Side-chain substitutions in a minibinder against RsfS

The target was ribosomal silencing factor RsfS.

Target sequence: MTTTPDTLTPADVARLAVDLAADKLASDIVMLDLRELTVFADYFVVMTADSVRQIEALEEDLSDAMEEAGVARHHREGTPASGWVLLDFADVIVHIFGPEEREFFGLERLWSRAPQVVRIL

Starting binder: RRRRGGSLRREILIPIIEQRLETEKDPELRKRLEEALDRLRRSDSPEAIRGARRTLRRAYINQ

Modelled complex:
Amino acid sequence: MTTTPDTLTPADVARLAVDLAADKLASDIVMLDLRELTVFADYFVVMTADSVRQIEALEEDLSDAMEEAGVARHHREGTPASGWVLLDFADVIVHIFGPEEREFFGLERLWSRAPQVVRIL
Amino acid sequence: RRRRGGSLRREILIPIIEQRLETEKDPELRKRLEEALDRLRRSDSPEAIRGARRTLRRAYINQ
């Protein structure tokens, strides 16, 4: 009898994204708890990448890690060249920004009432 | 709960621009922000999204 595989909760999925981003040297990594503020998602994970190449690498590595963990990617938007890539894992949305885009889109300002469950750097 | 379909960036950009309009005082930038917001409310086309990003960047650089 095999044990039942654990199913990742939305918080677990968000933390997986945070841990991978930190391992891949993204900066200013934030996990926002949106469950009481919006219907978009349970969590946003926001990070800054210093180059188009790093955005590309993070997008690929996050997608691969989520697939290995059994987390479906429902949607993907943006391009590394645009400085904003959005990966939709249903209850968790990952945002990969270039440095300028991180500042002028200001997702943290928009949801300043959201608890920042995790903040790295 | 967010519904699948359409552009999530559009759905996120709308409140971003709305919030910026609460504090933006430059009449020309306000007009551009209002036009970008109107286009996003009518369309999630790549053009509407690119226009919104460009307008927000311009507002950020000029502050």
């Amino acid at each position: 009898m095999t044990t039942t595989p654990d199913t990742l909760t939305p918080a677990d999925v968000a933390r997986l994204a945070v841990d991978l981003a930190a391992d891949k040297l993204a900066s200013d990594i934030v996990m926002l708890d949106l469950r009481e503020l919006t219907v978009f998602a349970d969590y946003f994970v926001v990070m800054t990448a210093d180059s188009v190449r790093q955005i590309e690498a993070l997008e690929e590595d996050l997608s691969d890690a989520m697939e290995e963990a059994g987390v479906a990617r429902h949607h993907r938007e943006g391009t590394p060249a645009s400085g904003w890539v959005l990966l939709d894992f249903a209850d968790v949305i990952v945002h990969i920004f270039g440095p300028e885009e991180r500042e002028f889109f200001g997702l943290e300002r928009l949801w300043s009432r959201a608890p920042q469950v995790v903040r790295i750097l | 709960r967010r519904r699948r379909g359409g552009s999530l960036r559009r759905e996120i950009l709308i409140p971003i621009i709305e919030q910026r309009l609460e504090t933006e005082k430059d009449p020309e930038l306000r007009k551009r922000l209002e036009e970008a917001l109107d286009r996003l409310r009518r369309s999630d086309s790549p053009e509407a999204i690119r226009g919104a990003r460009r307008t927000l960047r311009r507002a950020y650089i000029n502050q």

All structures and effects on binding below were computed rather than measured, and reflect how a predictive model judged each interface.

The first mutant was R9->M, in binder helix 1. The arginine lay against target E77, W84 and L86, and held E77 through both a salt bridge and a backbone hydrogen bond. Here's what R9->M did to this binder: it raised predicted affinity. Methionine gave up the salt bridge, kept the other contacts and added target G78, while binder L56 lost touch with target F104. An uncharged, flexible chain probably suited the greasy surface of W84 and L86 better. This mutant became the parent.

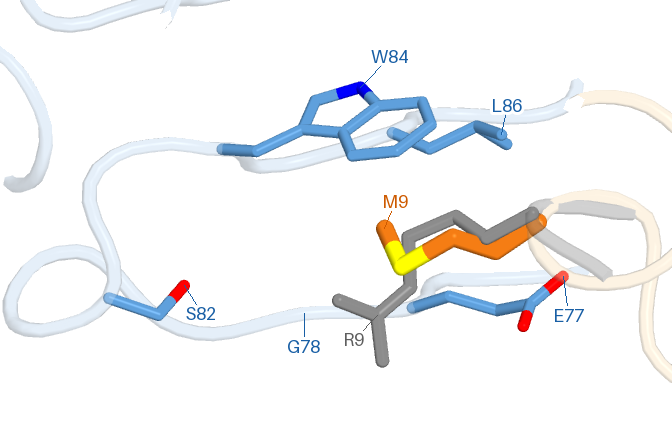
R9->M near target E77, G78, W84 and L86, with the old side chain in gray, the new one in orange and target residues in blue. Each close-up shows one of several predicted models, with close polar atoms joined by dashes; the text follows the consensus of the predictions, so the two can differ.

In binder helix 3, R57->I replaced an arginine that formed a salt bridge with target E101 and rested on target F104. The prediction for R57->I was weaker affinity for the target. Isoleucine touched both F104 and F105 of the target but could not pair with the glutamate, so the added nonpolar contact apparently did not make up for the lost charge. The parent kept R57.

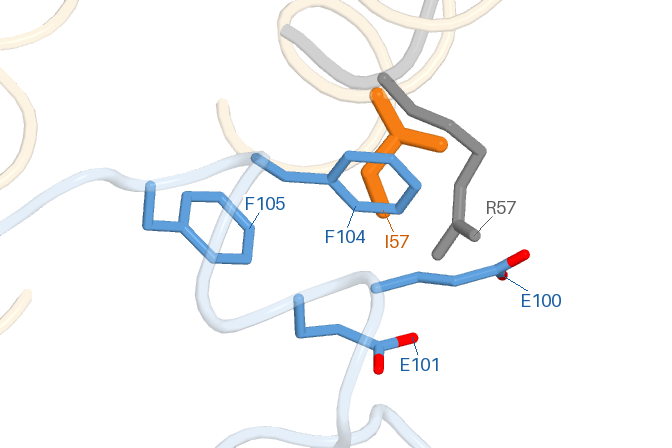
R57->I beside target E100, E101, F104 and F105.

R20->Y changed a helix 1 residue that had no consistent contact with the target. Predicted affinity after R20->Y was improved. The tyrosine made a hydrogen bond to the backbone of target F104, and binder L56 regained its contact with that residue. The likely benefit was that a fairly rigid side chain with a polar tip brought an idle position into the interface. Y20 was carried forward alongside M9.

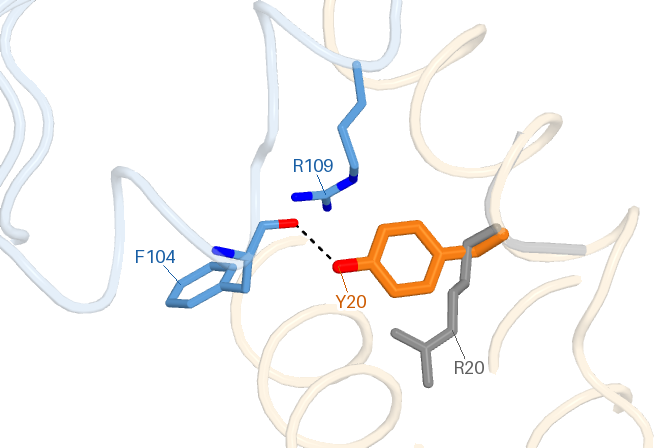
R20->Y with target F104 and R109.

Binder R53, in helix 3, hydrogen bonded to the backbone of target S82, touched S82 and F105, and formed a salt bridge with E101. It was substituted as R53->Q. For modelled binding, the change was essentially inconsequential. Glutamine retained only the F105 contact. Elsewhere, binder R2 met target V39 and binder L56 left target F104. The arginine's polar contacts may have been worth less than they looked, as often happens where water competes for them. The parent stayed as it was.

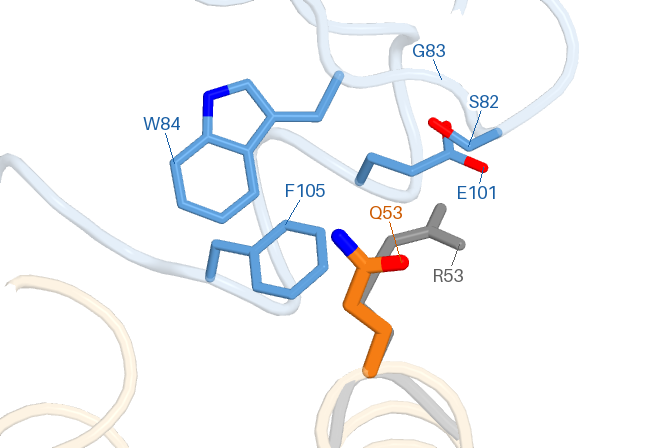
R53->Q among target S82, W84, E101 and F105.

L56->I rearranged the branching of a helix 3 side chain that sat against target F104 and F105. The substitution was about neutral with respect to predicted affinity. Isoleucine reached both rings, which suggested that it could do the same job as leucine. Binder R2 picked up contacts with target F40 and A90, binder R53 gained a hydrogen bond to target S82, and binder M9 lost target G78, with no net advantage. Leucine was retained.

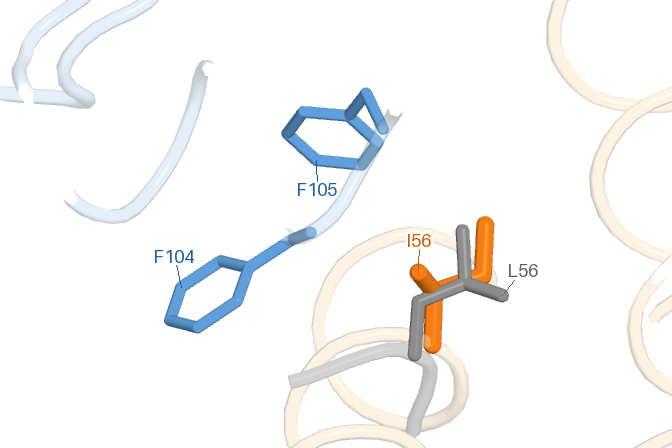
L56->I against target F104 and F105.

At the same position, L56->K put lysine in place of the leucine touching target F104 and F105. This variant gave a large loss in predicted affinity. The binder could no longer be placed on the target with confidence, so there were no new contacts to interpret. A plausible cause was the cost of burying a charge against the aromatic rings. The mutant was dropped.

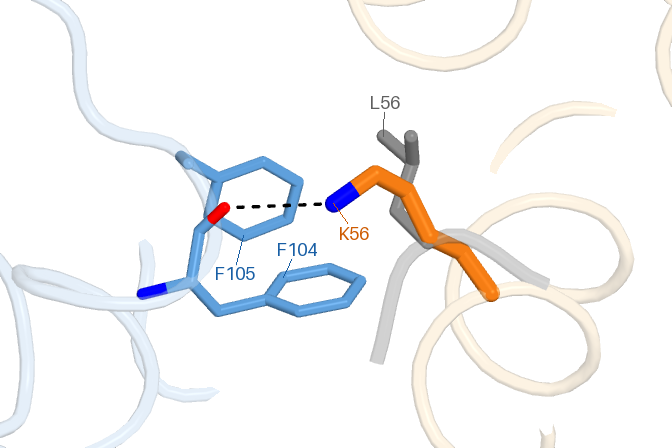
L56->K shown with target F104 and F105.

Further along helix 3, Y60->Q replaced a tyrosine that leaned on target E103 and F104. What Y60->Q did to this binder was lower its predicted affinity sharply. Glutamine still reached F104 but no longer touched E103. The broad tyrosine ring probably covered this part of the target helix in a way that a slimmer, polar side chain could not. Y60 stayed.

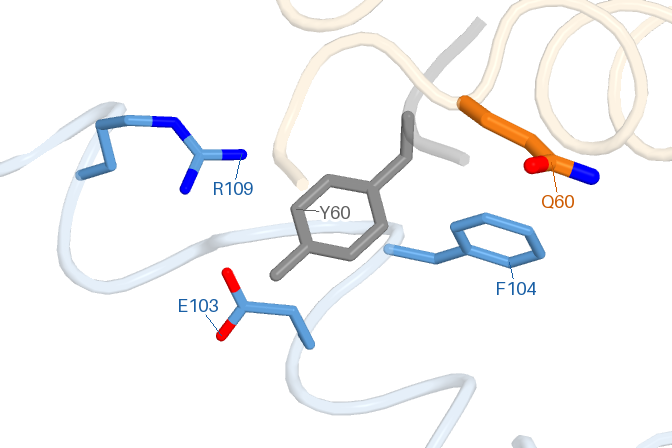
Y60->Q near target E103, F104 and R109.

R57->V returned to binder position 57, where the arginine in this parent paired with target E100 and lay against F104. The computed effect of R57->V was to weaken affinity for the target. Valine kept the F104 contact without the salt bridge, and binder L56 slipped off F104. The missing charge was again a likely cause, perhaps compounded by valine's poor fit to helical structure. It was not kept.

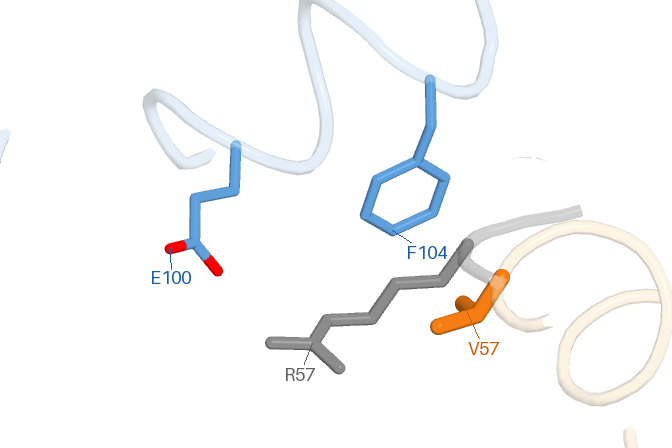
R57->V beside target E100 and F104.

L56->M exchanged the binder leucine on target F104 and F105 for a longer, unbranched side chain. Expected affinity after L56->M was greatly reduced. Methionine touched only F105. Binder M9 also lost target G78, binder R53 traded its packing against target S82 for another hydrogen bond to it, and binder R57 gained a salt bridge to target E101. Taken with the isoleucine and lysine mutants, this suggested that position 56 needed a nonpolar group shaped to meet both rings. The parent was unchanged.

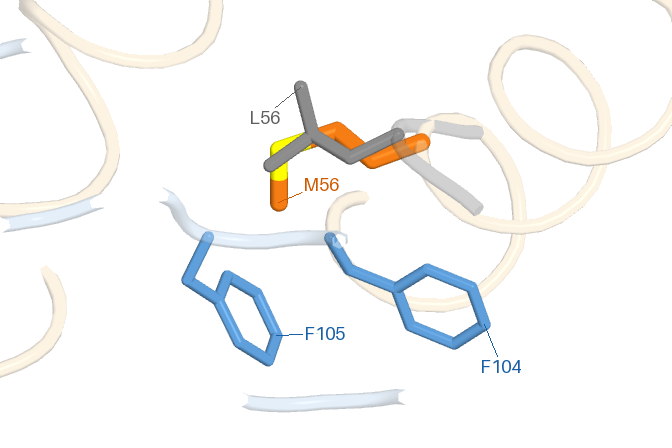
L56->M against target F104 and F105.

Back in helix 1, I16->A shortened a side chain that contacted target F105. For predicted binding, I16->A was very harmful. Alanine merely grazed target L110 and no longer reached F105. Binder E11 lost target F40 and binder L56 lost target F104, although binder L8 gained target D88. Removing the bulk probably left a gap and loosened the fit of both contacting helices. I16 was retained.

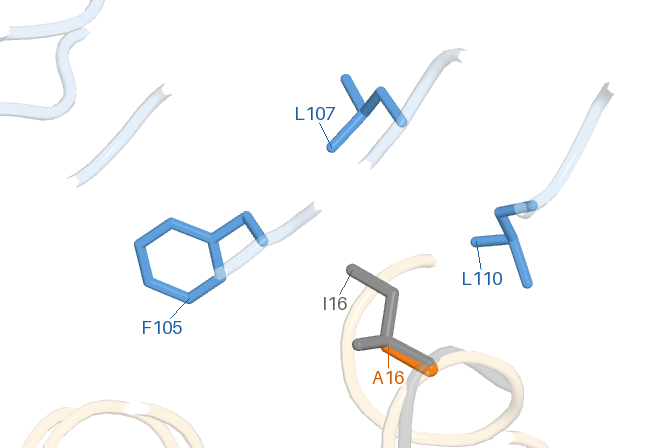
I16->A with target F105, L107 and L110.

One helical turn earlier, I12->Q altered the binder residue nestled among target F44, W84 and W111. The substitution was roughly neutral for computed affinity. Glutamine kept F44, lost W84, touched target L107 and hydrogen bonded to W111. Binder L8 added target D88, and binder I16 added target L110. The hydrogen bond and new packing may have offset the lost hydrophobic contact. The parent kept isoleucine.

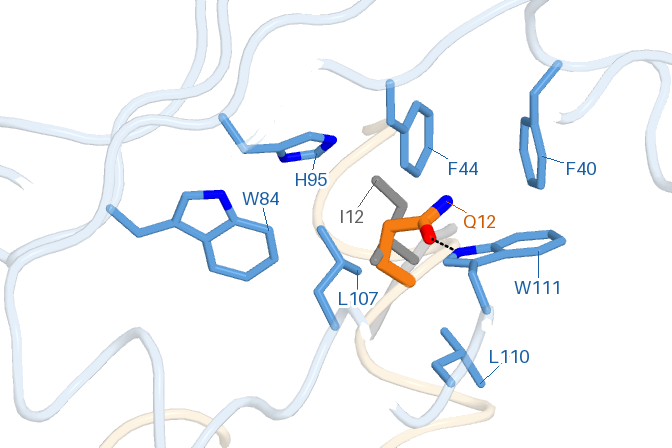
I12->Q among target F44, W84, L107 and W111.

R3->M lay in the binder's N-terminal loop, where the arginine had no lasting contact with the target. This variant came out about level with the parent in predicted affinity. Methionine found no stable partner either, as would be expected of a mobile position facing solvent, and it was not carried forward.

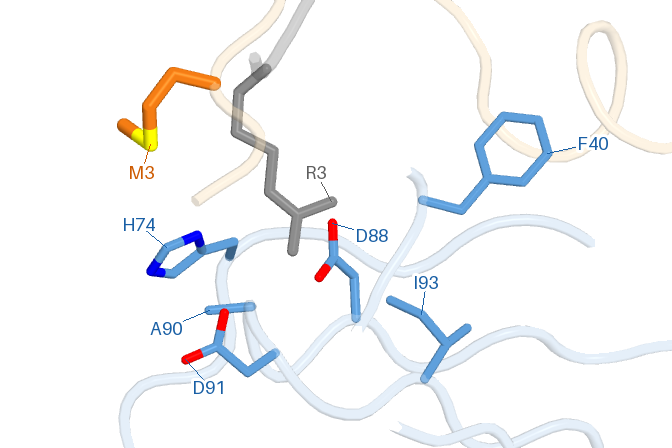
R3->M shown with target F40, H74, D88 and D91.

M9->D replaced the helix 1 methionine that touched target E77, G78, W84 and L86 and made a backbone hydrogen bond to E77. Here's what M9->D did in the prediction: it lowered affinity drastically. No reliable bound arrangement emerged. Aspartate would have set a negative charge beside target E77 while stripping away the nonpolar contact with W84 and L86, and either could have contributed. M9 remained.

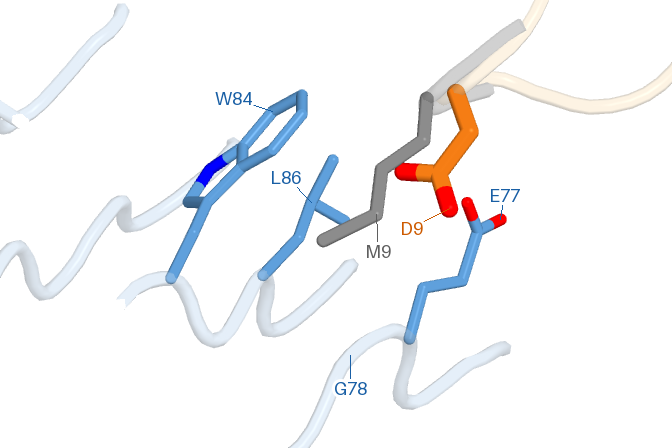
M9->D near target E77, G78, W84 and L86.

In the loop just before helix 1, S7->G removed the side chain of a binder serine that hydrogen bonded to target E77. The prediction for S7->G was improved affinity for the target. Glycine bonded to E77 through its backbone instead. Its conformational freedom may have let the loop settle more comfortably against the glutamate, though the contacts alone did not establish that. G7 joined M9 and Y20 in the parent.

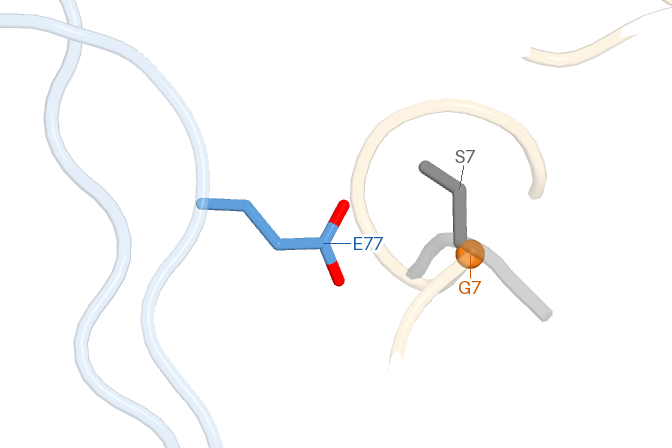
S7->G beside target E77.

R57->I was then tried on this new parent, in which the helix 3 arginine still paired with target E100 and touched F104. Modelled affinity after R57->I was much reduced. Isoleucine contacted only F104, while binder R53 stopped packing against target E101 and binder L56 lost F104. The penalty was larger than in the earlier background, and again pointed to the lost salt bridge. The substitution was discarded.

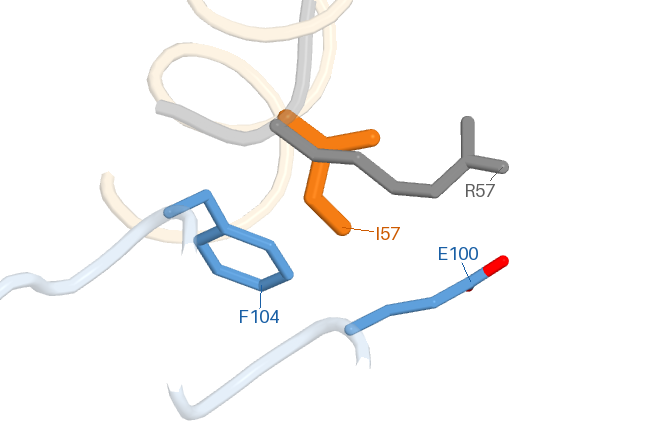
R57->I with target E100 and F104.

R57->K swapped that same arginine, with its contacts to target E100 and F104, for lysine. For predicted binding, R57->K made little difference. Lysine preserved both the salt bridge and the contact with the ring. Set against isoleucine and valine, it suggested that a positive charge on a long chain mattered more than arginine's particular head group. The parent kept R57.

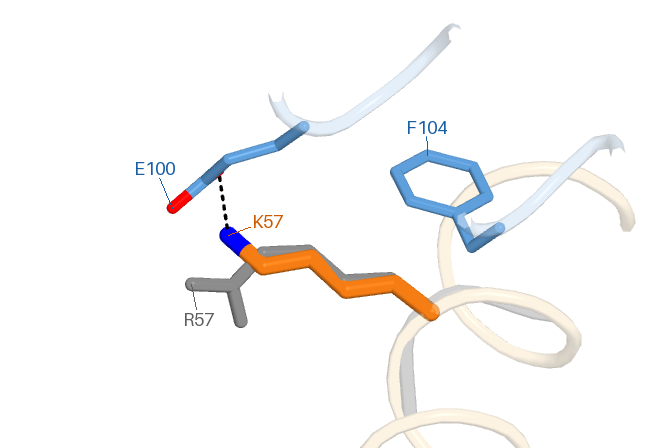
R57->K beside target E100 and F104.

R53->A trimmed the helix 3 arginine that, in this parent, hydrogen bonded to the backbone of target S82, formed a salt bridge with E101 and lay against E101, F104 and F105. The substitution was close to neutral for expected affinity. Alanine held on to F105 alone. As with glutamine, the arginine's other contacts appeared dispensable, in contrast to the salt bridge at binder position 57. With nothing gained, R53 stayed.

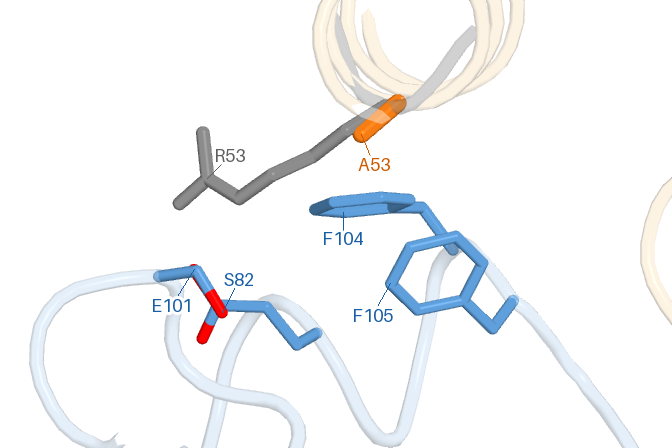
R53->A among target S82, E101, F104 and F105.

In the N-terminal loop, R2->N changed a binder arginine that only brushed target H74. This variant was predicted to be near parity with the parent. Asparagine made the same glancing contact, and binder R1 gained a backbone hydrogen bond to target D91. This end of the loop seemed to contribute little, and the change was not adopted.

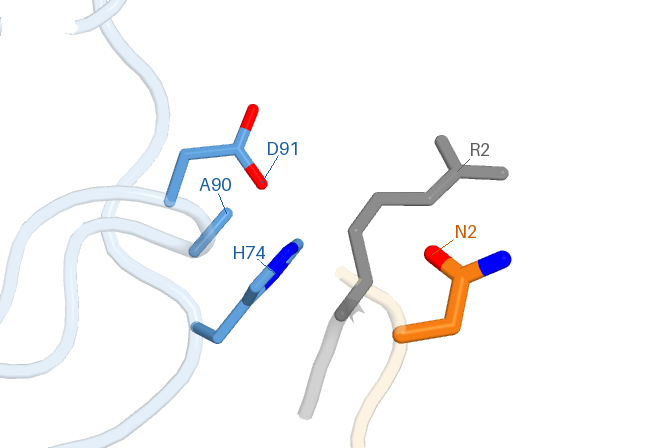
R2->N near target H74, A90 and D91.

M9->Y put an aromatic ring in place of the helix 1 methionine, which lay across target E77, G78, W84 and L86 with a backbone hydrogen bond to E77. What M9->Y did to this binder was lower its predicted affinity steeply. Tyrosine kept all those contacts and added a hydrogen bond to the backbone of W84, and binder R2 gained target A41, D42 and D91. However, binder I12 lost target W111, and binder R53 lost its packing and salt bridge with target E101. The local contacts did not explain the drop, though the bulkier ring may have shifted the binder's seating. M9 was kept.

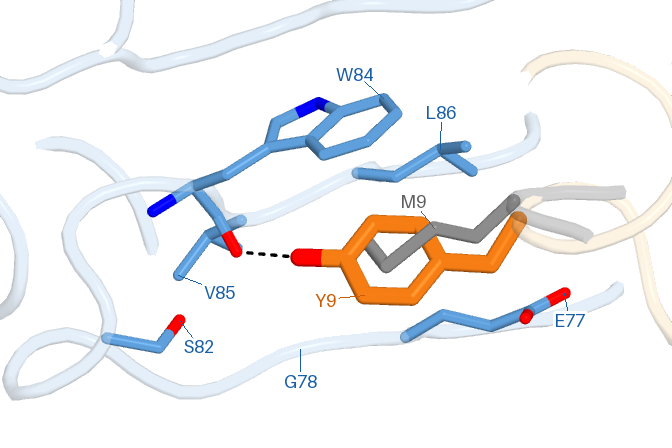
M9->Y with target E77, G78, W84 and L86.

The best design combined S7->G, R9->M and R20->Y. It was predicted to bind far better than the starting binder, with a confidently modelled interface in which binder Y20 also hydrogen bonded to target R109.

Final binder: RRRRGGGLMREILIPIIEQYLETEKDPELRKRLEEALDRLRRSDSPEAIRGARRTLRRAYINQ

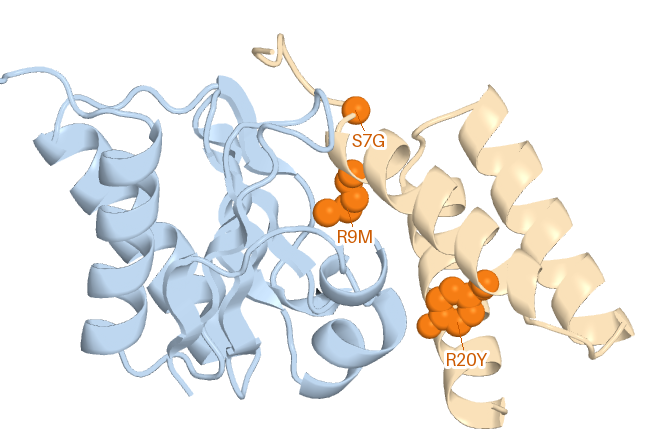
The final complex, with the target in pale blue, the binder in pale orange and the side chains that differ from the start as orange spheres.

Around target E77, the predictions favored backbone hydrogen bonds from binder positions 7 to 9, with glycine at 7 and a flexible, nonpolar methionine at 9 lying over target W84 and L86. Around target F104 and F105, they favored hydrophobic bulk at binder position 16, leucine or isoleucine at 56, a tyrosine ring at 60, and a tyrosine at 20 that could reach the target backbone. Binder position 57 did best with arginine or lysine, able to touch target F104 while pairing with a nearby glutamate.

Binder positions 2, 3 and 53 tolerated what was tried, and position 12 accepted a hydrogen-bonding glutamine. Binder L8, E11, L13, P15 and Q19 also touched the target but were never varied. The choices to avoid, going by the predictions, were aspartate or tyrosine at 9, alanine at 16, lysine or methionine at 56, short branched hydrophobics at 57, and glutamine in place of the ring at 60.